Mutating a nanobody against a T9SS sorting domain protein

The surface this nanobody covers is a patch of strands and loops, where exposed tyrosines, a threonine and an isoleucine lie near a loop bearing a proline and a glutamate. It belongs to a T9SS type A sorting domain-containing protein from a Flavobacteriales bacterium. Every structure and outcome here is a prediction model's guess, presumably a sensible one, and none is measured.

Target: MRTEKLLLSSDGTKMFLGGKGASTTTLPELLGVYPNPTKGEIYVTYQLPEGAEQGRLELRDLLGRPLLNKSLSGSGGIVDLSQRRLSPGTVVLMLYADDINVAHTKLVVLR

Starting nanobody: DVQLVESGGGLVQPGGSLRLSCAASESTLSNYVVAWYRQGPGEQRELVAVINIGGSTFYADSVKGRFTISRDNAKNMVYLLMSNLRPEDTAVYYCNRNGREPWGQGTQVTVSS

Computed backbone of the complex, before any changes:
Amino acid sequence: MRTEKLLLSSDGTKMFLGGKGASTTTLPELLGVYPNPTKGEIYVTYQLPEGAEQGRLELRDLLGRPLLNKSLSGSGGIVDLSQRRLSPGTVVLMLYADDINVAHTKLVVLR
Amino acid sequence: DVQLVESGGGLVQPGGSLRLSCAASESTLSNYVVAWYRQGPGEQRELVAVINIGGSTFYADSVKGRFTISRDNAKNMVYLLMSNLRPEDTAVYYCNRNGREPWGQGTQVTVSS
């Protein structure tokens, strides 16, 4: 089955424009973390979807154990988590907008 | 895979200014968090500046107040305006999406008297 030019999909892969360029269009990157990998500095950039009223950032390890839960005070910005002392390993960052997970990313912590 | 292409580097005197450009030929940059990195001779690549899809910015302490990252979604470009350049800013500069492979070839900035 070929994806249409504009196809609404629940699987997160969708939204093709005319031509093959549209099929490579990435969904808006609502969440980022820098540097990655990190040796201590942790800066998280986020952007909530339009209309969202509450944002929350959650960090978990690969076993799913919660490491941090932080309410976000604005609809977009930069959060400095460098003061948090995370153990070496991979951390999953999850962005919630109005209690809906809208993005995630991985951070590799060195040291 | 999204390949970003850097340009605008060159030789400049200390105190001078230079604007670097970041382009994507087959993708829309407005959907990406874009960052500039640099790598000086014998040094590790270091983060310089970040701009998110909503326009929020971050700068490394070493460049804060001197460099400005911006985006122009109509032209599908991200820029790094470098002012008051110092010899220590000499490096190959890379724009990149969230620190991910692949890296471009970069653009050389040389600050020399």

Numbering runs sequentially along each chain, not by an antibody scheme. Mutated residues are always the nanobody's, and the residues they touch are the target's. Each mutant is compared with its parent, the best design so far.

Q: Val33 in CDR1 rests on target Tyr34 and Thr45 and makes a backbone hydrogen bond to Glu29, while Ser56 in CDR2 lies against Gly77. What do Val33 to Ile and Ser56 to Asp do?

A: The mutant is far more likely to bind, by the model, and becomes the parent. Ile33 keeps valine's contacts and also presses against Glu29 and Leu31, while Asp56 adds a hydrogen bond to the Gly77 backbone. Fuller packing, the new bond or both may be responsible.

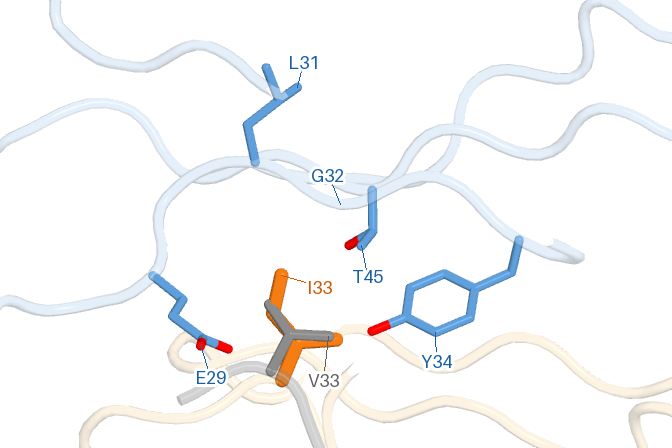
Val33 to Ile among target Glu29, Leu31, Tyr34 and Thr45, with the old side chain gray, the new one orange and target residues blue. Each close-up shows one of several predicted models, with close polar atoms joined by dashes; the text counts only contacts that most of the models share.

Q: Tyr32 in CDR1 leans on target Glu29, and Gly54 in CDR2 grazes Gln47. What about Tyr32 to Arg with Gly54 to Phe?

A: Predicted binding is far less likely. Arg32 hydrogen bonds to the backbone of Thr24, Thr25 and Leu27, and Phe54 meets Gln47. However, the nanobody shifts, and its Asn52 and Asp56 lose their bonds to target Tyr46 and Gly77, which may outweigh the gains.

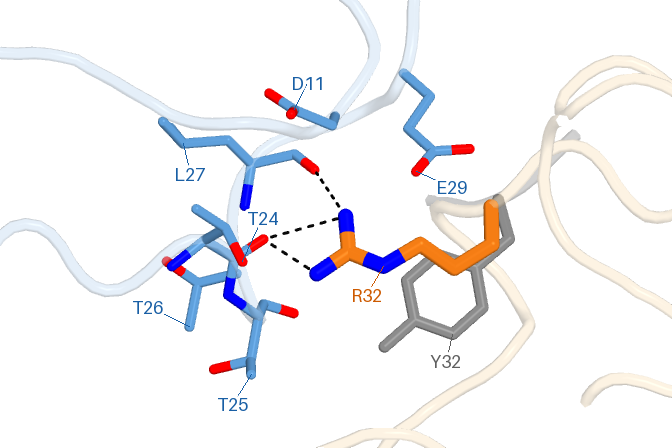
Tyr32 to Arg near target Thr24, Thr25, Leu27 and Glu29.

Q: Ile33 sits among target Glu29, Leu31, Tyr34 and Thr45. In CDR2, Ile53 touches Glu29 and Gln47, and Phe58 covers Tyr43 and Ile78. What follows from Ile33 to Leu, Ile53 to Pro and Phe58 to Tyr?

A: The model finds binding much less likely and cannot place the mutant reliably, so no contacts reveal which mutation matters.

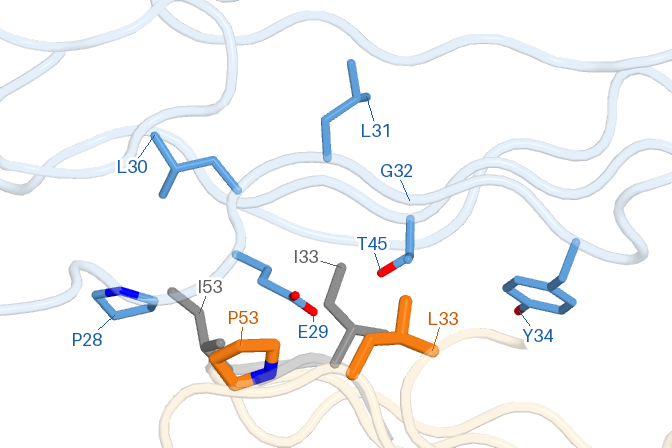
Ile33 to Leu and Ile53 to Pro near target Glu29, Leu31 and Tyr34.

Q: Tyr32 and Ile53 both touch target Glu29, and Ile53 also reaches Gln47. How does Tyr32 to Arg fare with Ile53 to Pro?

A: This pair is far less likely to bind, by the model. Arg32 forms a salt bridge with Glu29, but Pro53 touches only Pro28, and nanobody Ile33 loses target Leu31. Proline's compact ring probably cannot fill the space that isoleucine does.

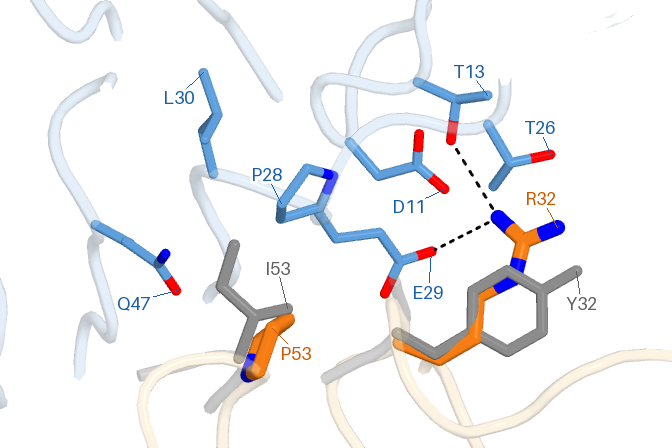
Tyr32 to Arg and Ile53 to Pro near target Pro28, Glu29 and Gln47.

Q: Ile33 nestles by target Tyr34, Asn52 in CDR2 hydrogen bonds to Thr45 and the Tyr46 backbone, and Asp56 bonds to Gly77. What comes of Ile33 to Leu, Asn52 to Leu and Asp56 to Pro?

A: The modelled chance of binding drops sharply, and no dependable pose emerges. Leucine and proline cannot supply those side-chain hydrogen bonds, which may contribute.

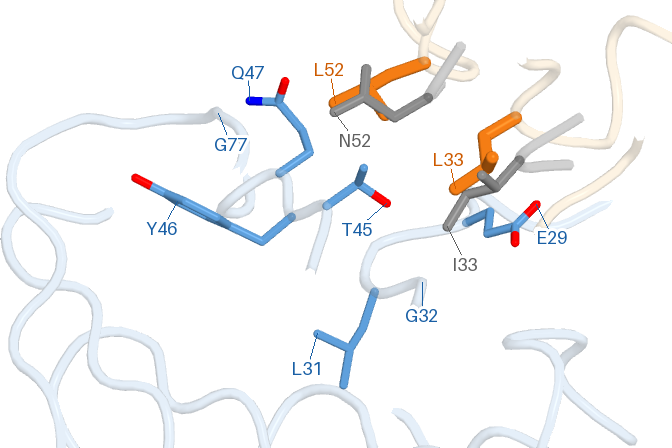
Ile33 to Leu and Asn52 to Leu near target Glu29, Thr45 and Tyr46.

Q: Val50 in CDR2 touches target Tyr34, and Gly54 skims Gln47. What happens with Val50 to Phe and Gly54 to Phe?

A: Binding is less likely, by the model. Phe50 spreads over Tyr34, Tyr43, Thr45 and Ile78, and Phe54 lies on Gln47. Yet nanobody Asn52 loses its Tyr46 bond, and Ile53 trades target Glu29 and Gln47 for Pro28. The rings seem to gain contact at their neighbours' expense.

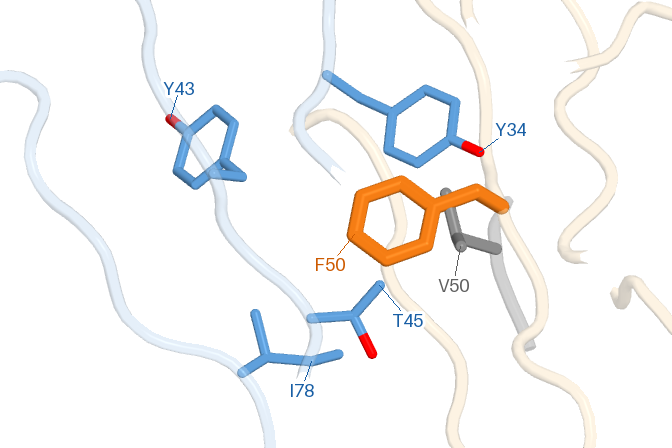
Val50 to Phe near target Tyr34, Tyr43, Thr45 and Ile78.

Q: Ile33 and Ala35 in CDR1 both touch target Tyr34, and Asp56 bonds to Gly77. What about Ile33 to Leu, Ala35 to Ser and Asp56 to Leu?

A: The model rates this mutant far less likely to bind and leaves its position uncertain. It shares Leu33 with the other unplaced mutants so far, so branching there may matter, though that mutation is never tested alone.

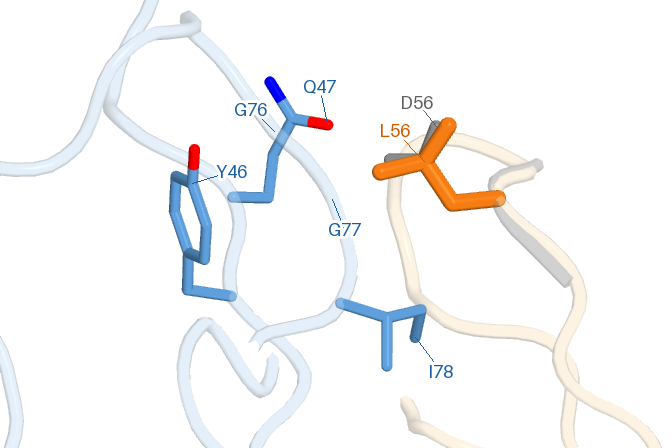
Asp56 to Leu, overlaid on the parent's pose, near target Gly77 and Ile78.

Q: Asn31 in CDR1 hydrogen bonds to target Thr26 and lies along Leu27 and Pro28. Arg97 in CDR3 forms a salt bridge with Glu29 and a backbone bond to Tyr34. What do Asn31 to Ala and Arg97 to Tyr do?

A: They make predicted binding much less likely. Ala31 retains only a backbone-to-backbone bond with Glu29, and Tyr97 finds no lasting contact. Depriving the glutamate of its positive partner is plausibly part of the cost.

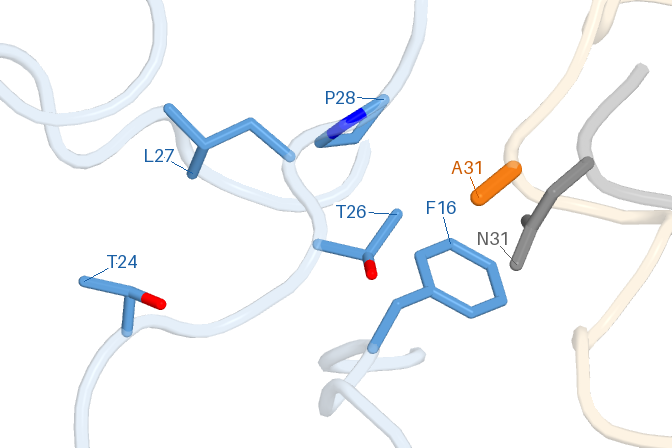
Asn31 to Ala near target Thr26, Leu27 and Pro28.

Q: Ile33 and Arg97 both engage target Glu29 and Tyr34, while Gly54 brushes Gln47. How do Ile33 to Thr, Gly54 to Asn and Arg97 to Leu fare?

A: By the model, binding is far less likely, with no trustworthy pose. Threonine offers less nonpolar surface and leucine cannot form a salt bridge, so either could contribute.

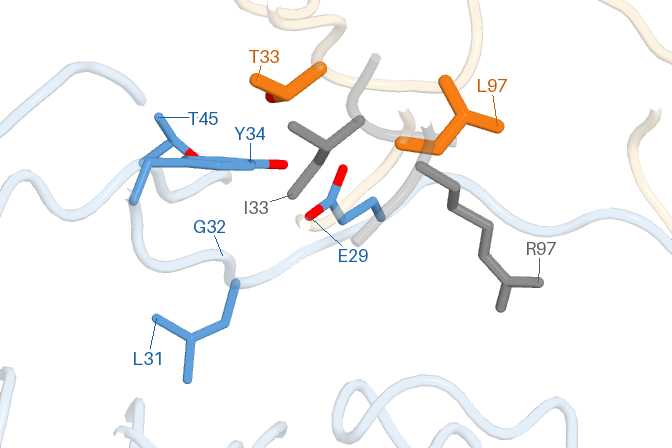
Ile33 to Thr and Arg97 to Leu near target Glu29, Tyr34 and Thr45.

Q: Asn31 bonds to target Thr26, Tyr32 rests on Glu29, and Asp56 bonds to Gly77. What follows from Asn31 to Phe, Tyr32 to Trp and Asp56 to Thr?

A: The mutant is about as likely to bind, by the model, and the parent stays. Phe31 lies on Thr26 and Pro28 and keeps the backbone bond to Glu29, Trp32 touches Glu29, and Thr56 meets Gly77 and Ile78. This packing, and a new salt bridge from nanobody Arg100 to Glu29, may offset the lost hydrogen bonds.

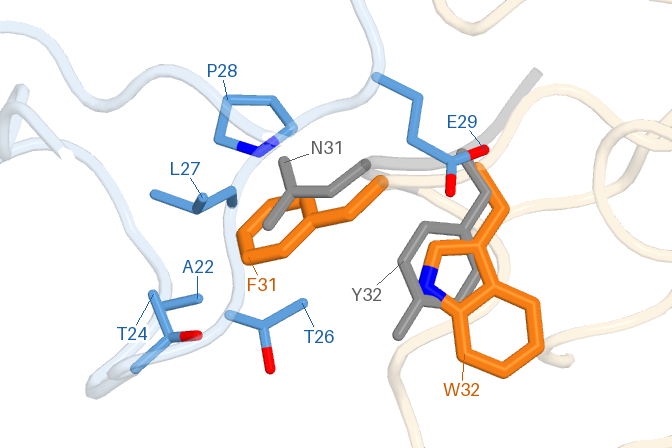
Asn31 to Phe and Tyr32 to Trp near target Thr26, Pro28 and Glu29.

Q: Thr28 in CDR1 makes no consistent contact, Tyr32 touches target Glu29, and Phe58 covers Tyr43 and Ile78. What about Thr28 to Met, Tyr32 to Arg and Phe58 to Ile?

A: The model judges this mutant more likely to bind, and it becomes the parent. Arg32 stays against Glu29 and bonds to the Leu27 backbone, Ile58 keeps phenylalanine's partners, and Met28 has no regular partner. Nanobody Asp61 comes near the like-charged target Glu41. Arginine may suit the glutamate's loop, in which case its earlier setbacks would reflect the accompanying mutations, but the credit cannot be divided.

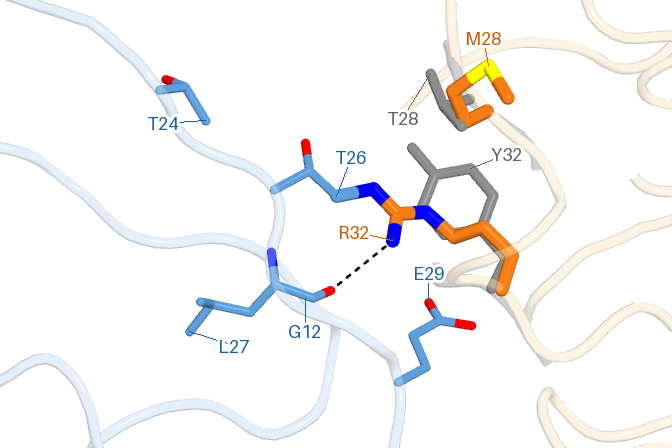
Tyr32 to Arg and Thr28 to Met, with target Thr26, Leu27 and Glu29.

Q: Val50 touches target Tyr34, Gly54 grazes Gln47, and Ile58 spans Tyr43 and Ile78. What do Val50 to Phe, Gly54 to Phe and Ile58 to Phe do?

A: Binding becomes less likely in the model. Phe50 adds Tyr43, Thr45 and Ile78, and Phe54 meets Gln47, but Phe58 lacks the Ile78 contact and nanobody Asp56 leaves Gly77. The added bulk may lift that end of CDR2 away.

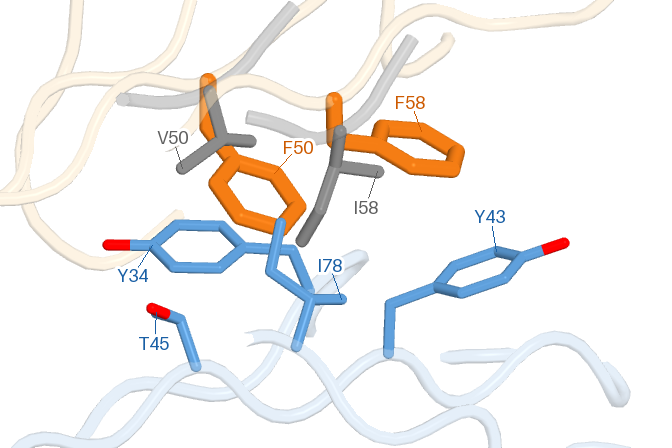
Val50 to Phe and Ile58 to Phe near target Tyr34, Tyr43 and Ile78.

Q: Gly54 hardly reaches target Gln47, while Asp56 bonds to Gly77 and touches Ile78. What comes of Gly54 to Leu with Asp56 to Ser?

A: The computed likelihood of binding falls steeply. Leu54 rests on Gln47, but Ser56 loses Gly77 and only brushes Ile78. Once more, contact with Gln47 does not appear to repay losses elsewhere in CDR2.

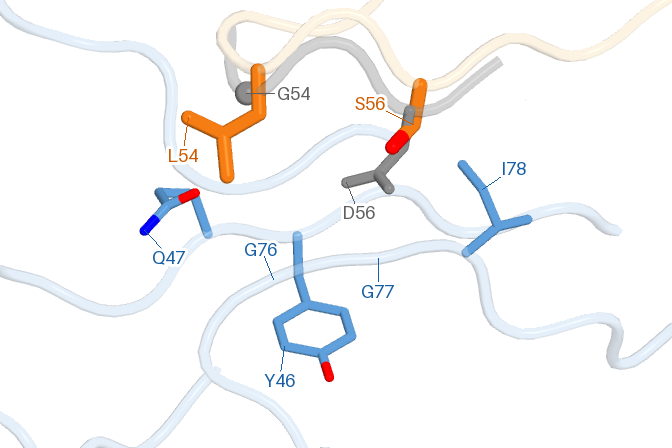
Asp56 to Ser and Gly54 to Leu near target Gln47, Gly77 and Ile78.

Q: Val50 sits on target Tyr34, and Ile53 on Glu29 and Gln47. How does Val50 to Phe fare with Ile53 to Pro?

A: It is much less likely to bind, by the model, which settles on no clear placement. There are no contacts to explain this, though both mutations have appeared in other disfavored mutants.

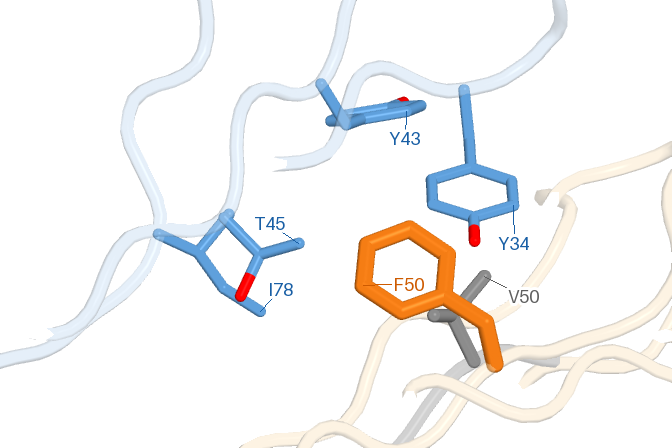
Val50 to Phe with target Tyr34, Tyr43, Thr45 and Ile78.

Q: Asn31 touches target Pro28 and pairs backbones with Glu29, while Asn52 bonds to Thr45 and Tyr46. What happens with Asn31 to Gln and Asn52 to Gly?

A: Modelled binding is far less likely. The nanobody moves, and neither new residue keeps a lasting contact. Glycine has no side chain to bond with the target strand, which probably removes an anchor.

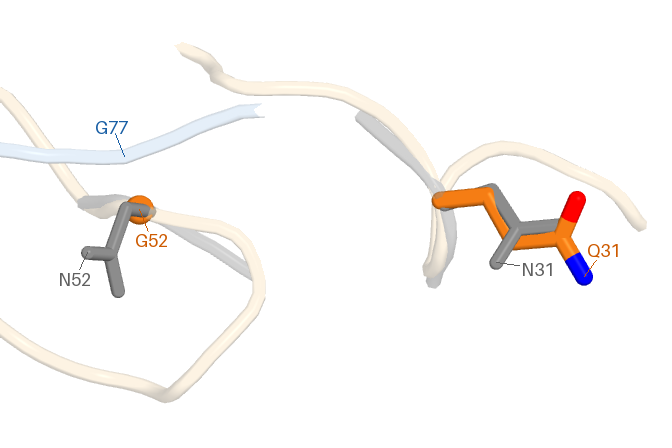
Asn31 to Gln and Asn52 to Gly, with target Gly77 and the parent overlaid on the mutant's pose.

Q: Ile53 touches target Glu29 and Gln47, Gly54 skims Gln47, and Ile58 meets Tyr43 and Ile78. What about Ile53 to Pro, Gly54 to Phe and Ile58 to Phe?

A: The mutant is less likely to bind, by the model. In a shifted pose, Pro53 touches Pro28, Phe54 covers Pro28, Leu30 and Gln47, and Phe58 keeps only Tyr43. Nanobody Tyr37 and Gln44 gain hydrogen bonds, apparently too little to replace those lost by its Arg32 and Asp56.

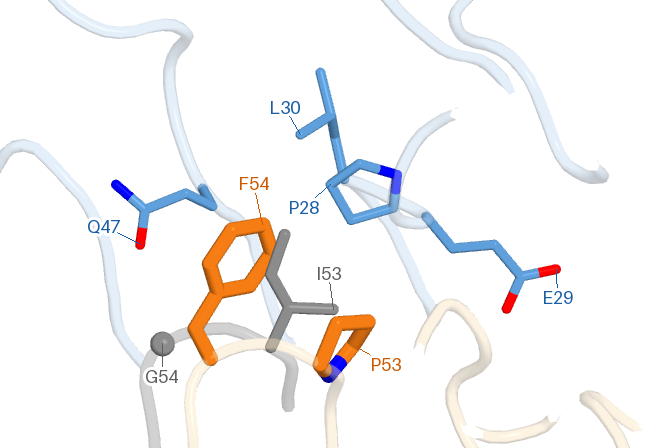
Ile53 to Pro and Gly54 to Phe near target Pro28, Leu30 and Gln47.

Q: Asn31 lies along target Pro28 and Glu29, and Asp56 along Gly77 and Ile78. What do Asn31 to Tyr and Asp56 to Leu do?

A: The model makes binding far less likely and offers no reliable pose. Since a ring at 31 is tolerated alongside Thr56, nonpolar Leu56 beside the target backbone is a tentative suspect.

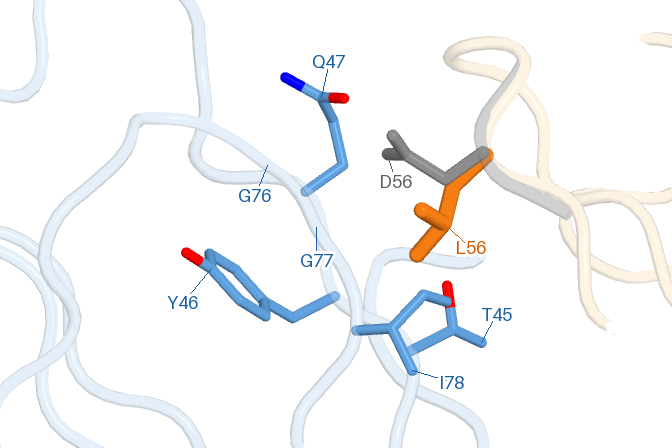
Asp56 to Leu, overlaid on the parent's pose, near target Gly76, Gly77 and Ile78.

Q: Ile53 rests on target Glu29 and Gln47, and Ile58 on Tyr43 and Ile78. What follows from Ile53 to Phe and Ile58 to Met?

A: Binding is predicted to be much less likely. Phe53 exchanges Glu29 for Pro28, and Met58 keeps the same partners. These modest contact changes do not explain so large a drop.

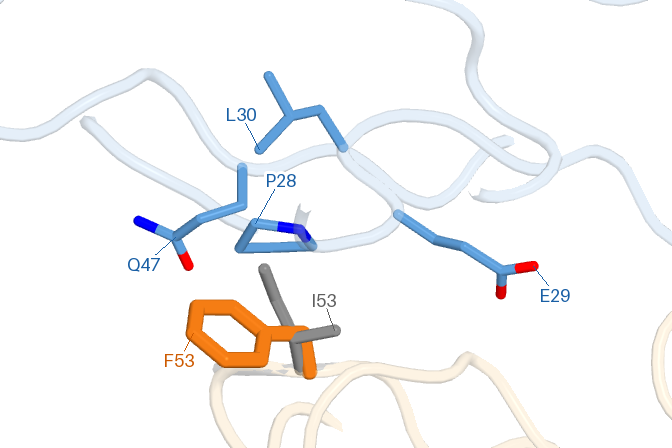
Ile53 to Phe near target Pro28, Glu29 and Gln47.

Q: Arg32 bonds to the target's Leu27 backbone and touches Glu29, while Asn52 bonds to Thr45 and Tyr46. How do Arg32 to Asn and Asn52 to Gln fare?

A: The mutant is far less likely to bind, by the model, and its placement is uncertain. Asparagine may fall short of Leu27, or glutamine may carry its amide past the strand.

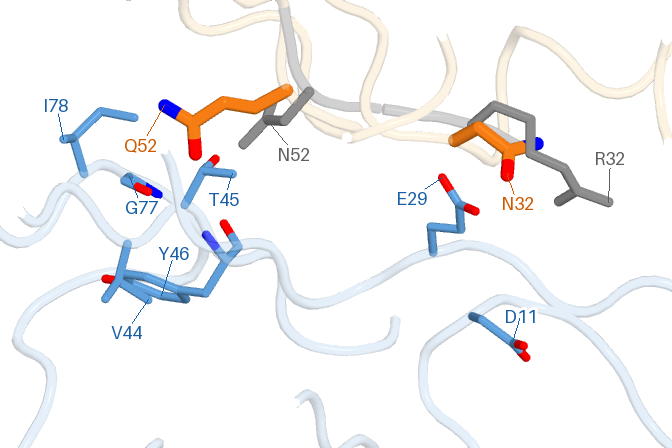
Asn52 to Gln and Arg32 to Asn, overlaid on the parent's pose, near target Glu29, Thr45 and Tyr46.

The best design overall carries Thr28 to Met, Tyr32 to Arg, Val33 to Ile, Ser56 to Asp and Phe58 to Ile. The model finds it far more likely to bind than the start, with moderate confidence in its interface.

Final nanobody: DVQLVESGGGLVQPGGSLRLSCAASESMLSNRIVAWYRQGPGEQRELVAVINIGGDTIYADSVKGRFTISRDNAKNMVYLLMSNLRPEDTAVYYCNRNGREPWGQGTQVTVSS

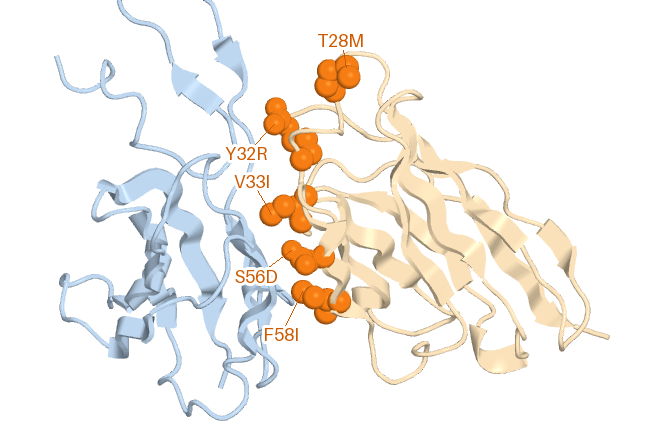
The final complex, with the target pale blue, the nanobody pale orange and side chains that differ from the start as orange spheres.

Because the mutations come in groups, the preference at each position is an inference. Around the target's Glu29 loop, the predictions favor a salt bridge from nanobody Arg97, backbone bonds from positions 31 and 33, and possibly arginine at 32. For packing, they favor branched nonpolar side chains: Ile33 and Val50 on target Tyr34, Ile53 on Glu29 and Gln47, and Ile58 on Tyr43 and Ile78. Along the target backbone they favor short polar ones, with Asn52 at Tyr46 and Asp56, or perhaps threonine, at Gly77.

The predictions argue against bulk at nanobody positions 50 and 54, proline or phenylalanine at 53, leucine at 33 or 56, and replacing Asn52 or Arg97. Larger side chains in CDR2 often touch more of the target, but the model prefers designs that keep that loop's existing contacts in place.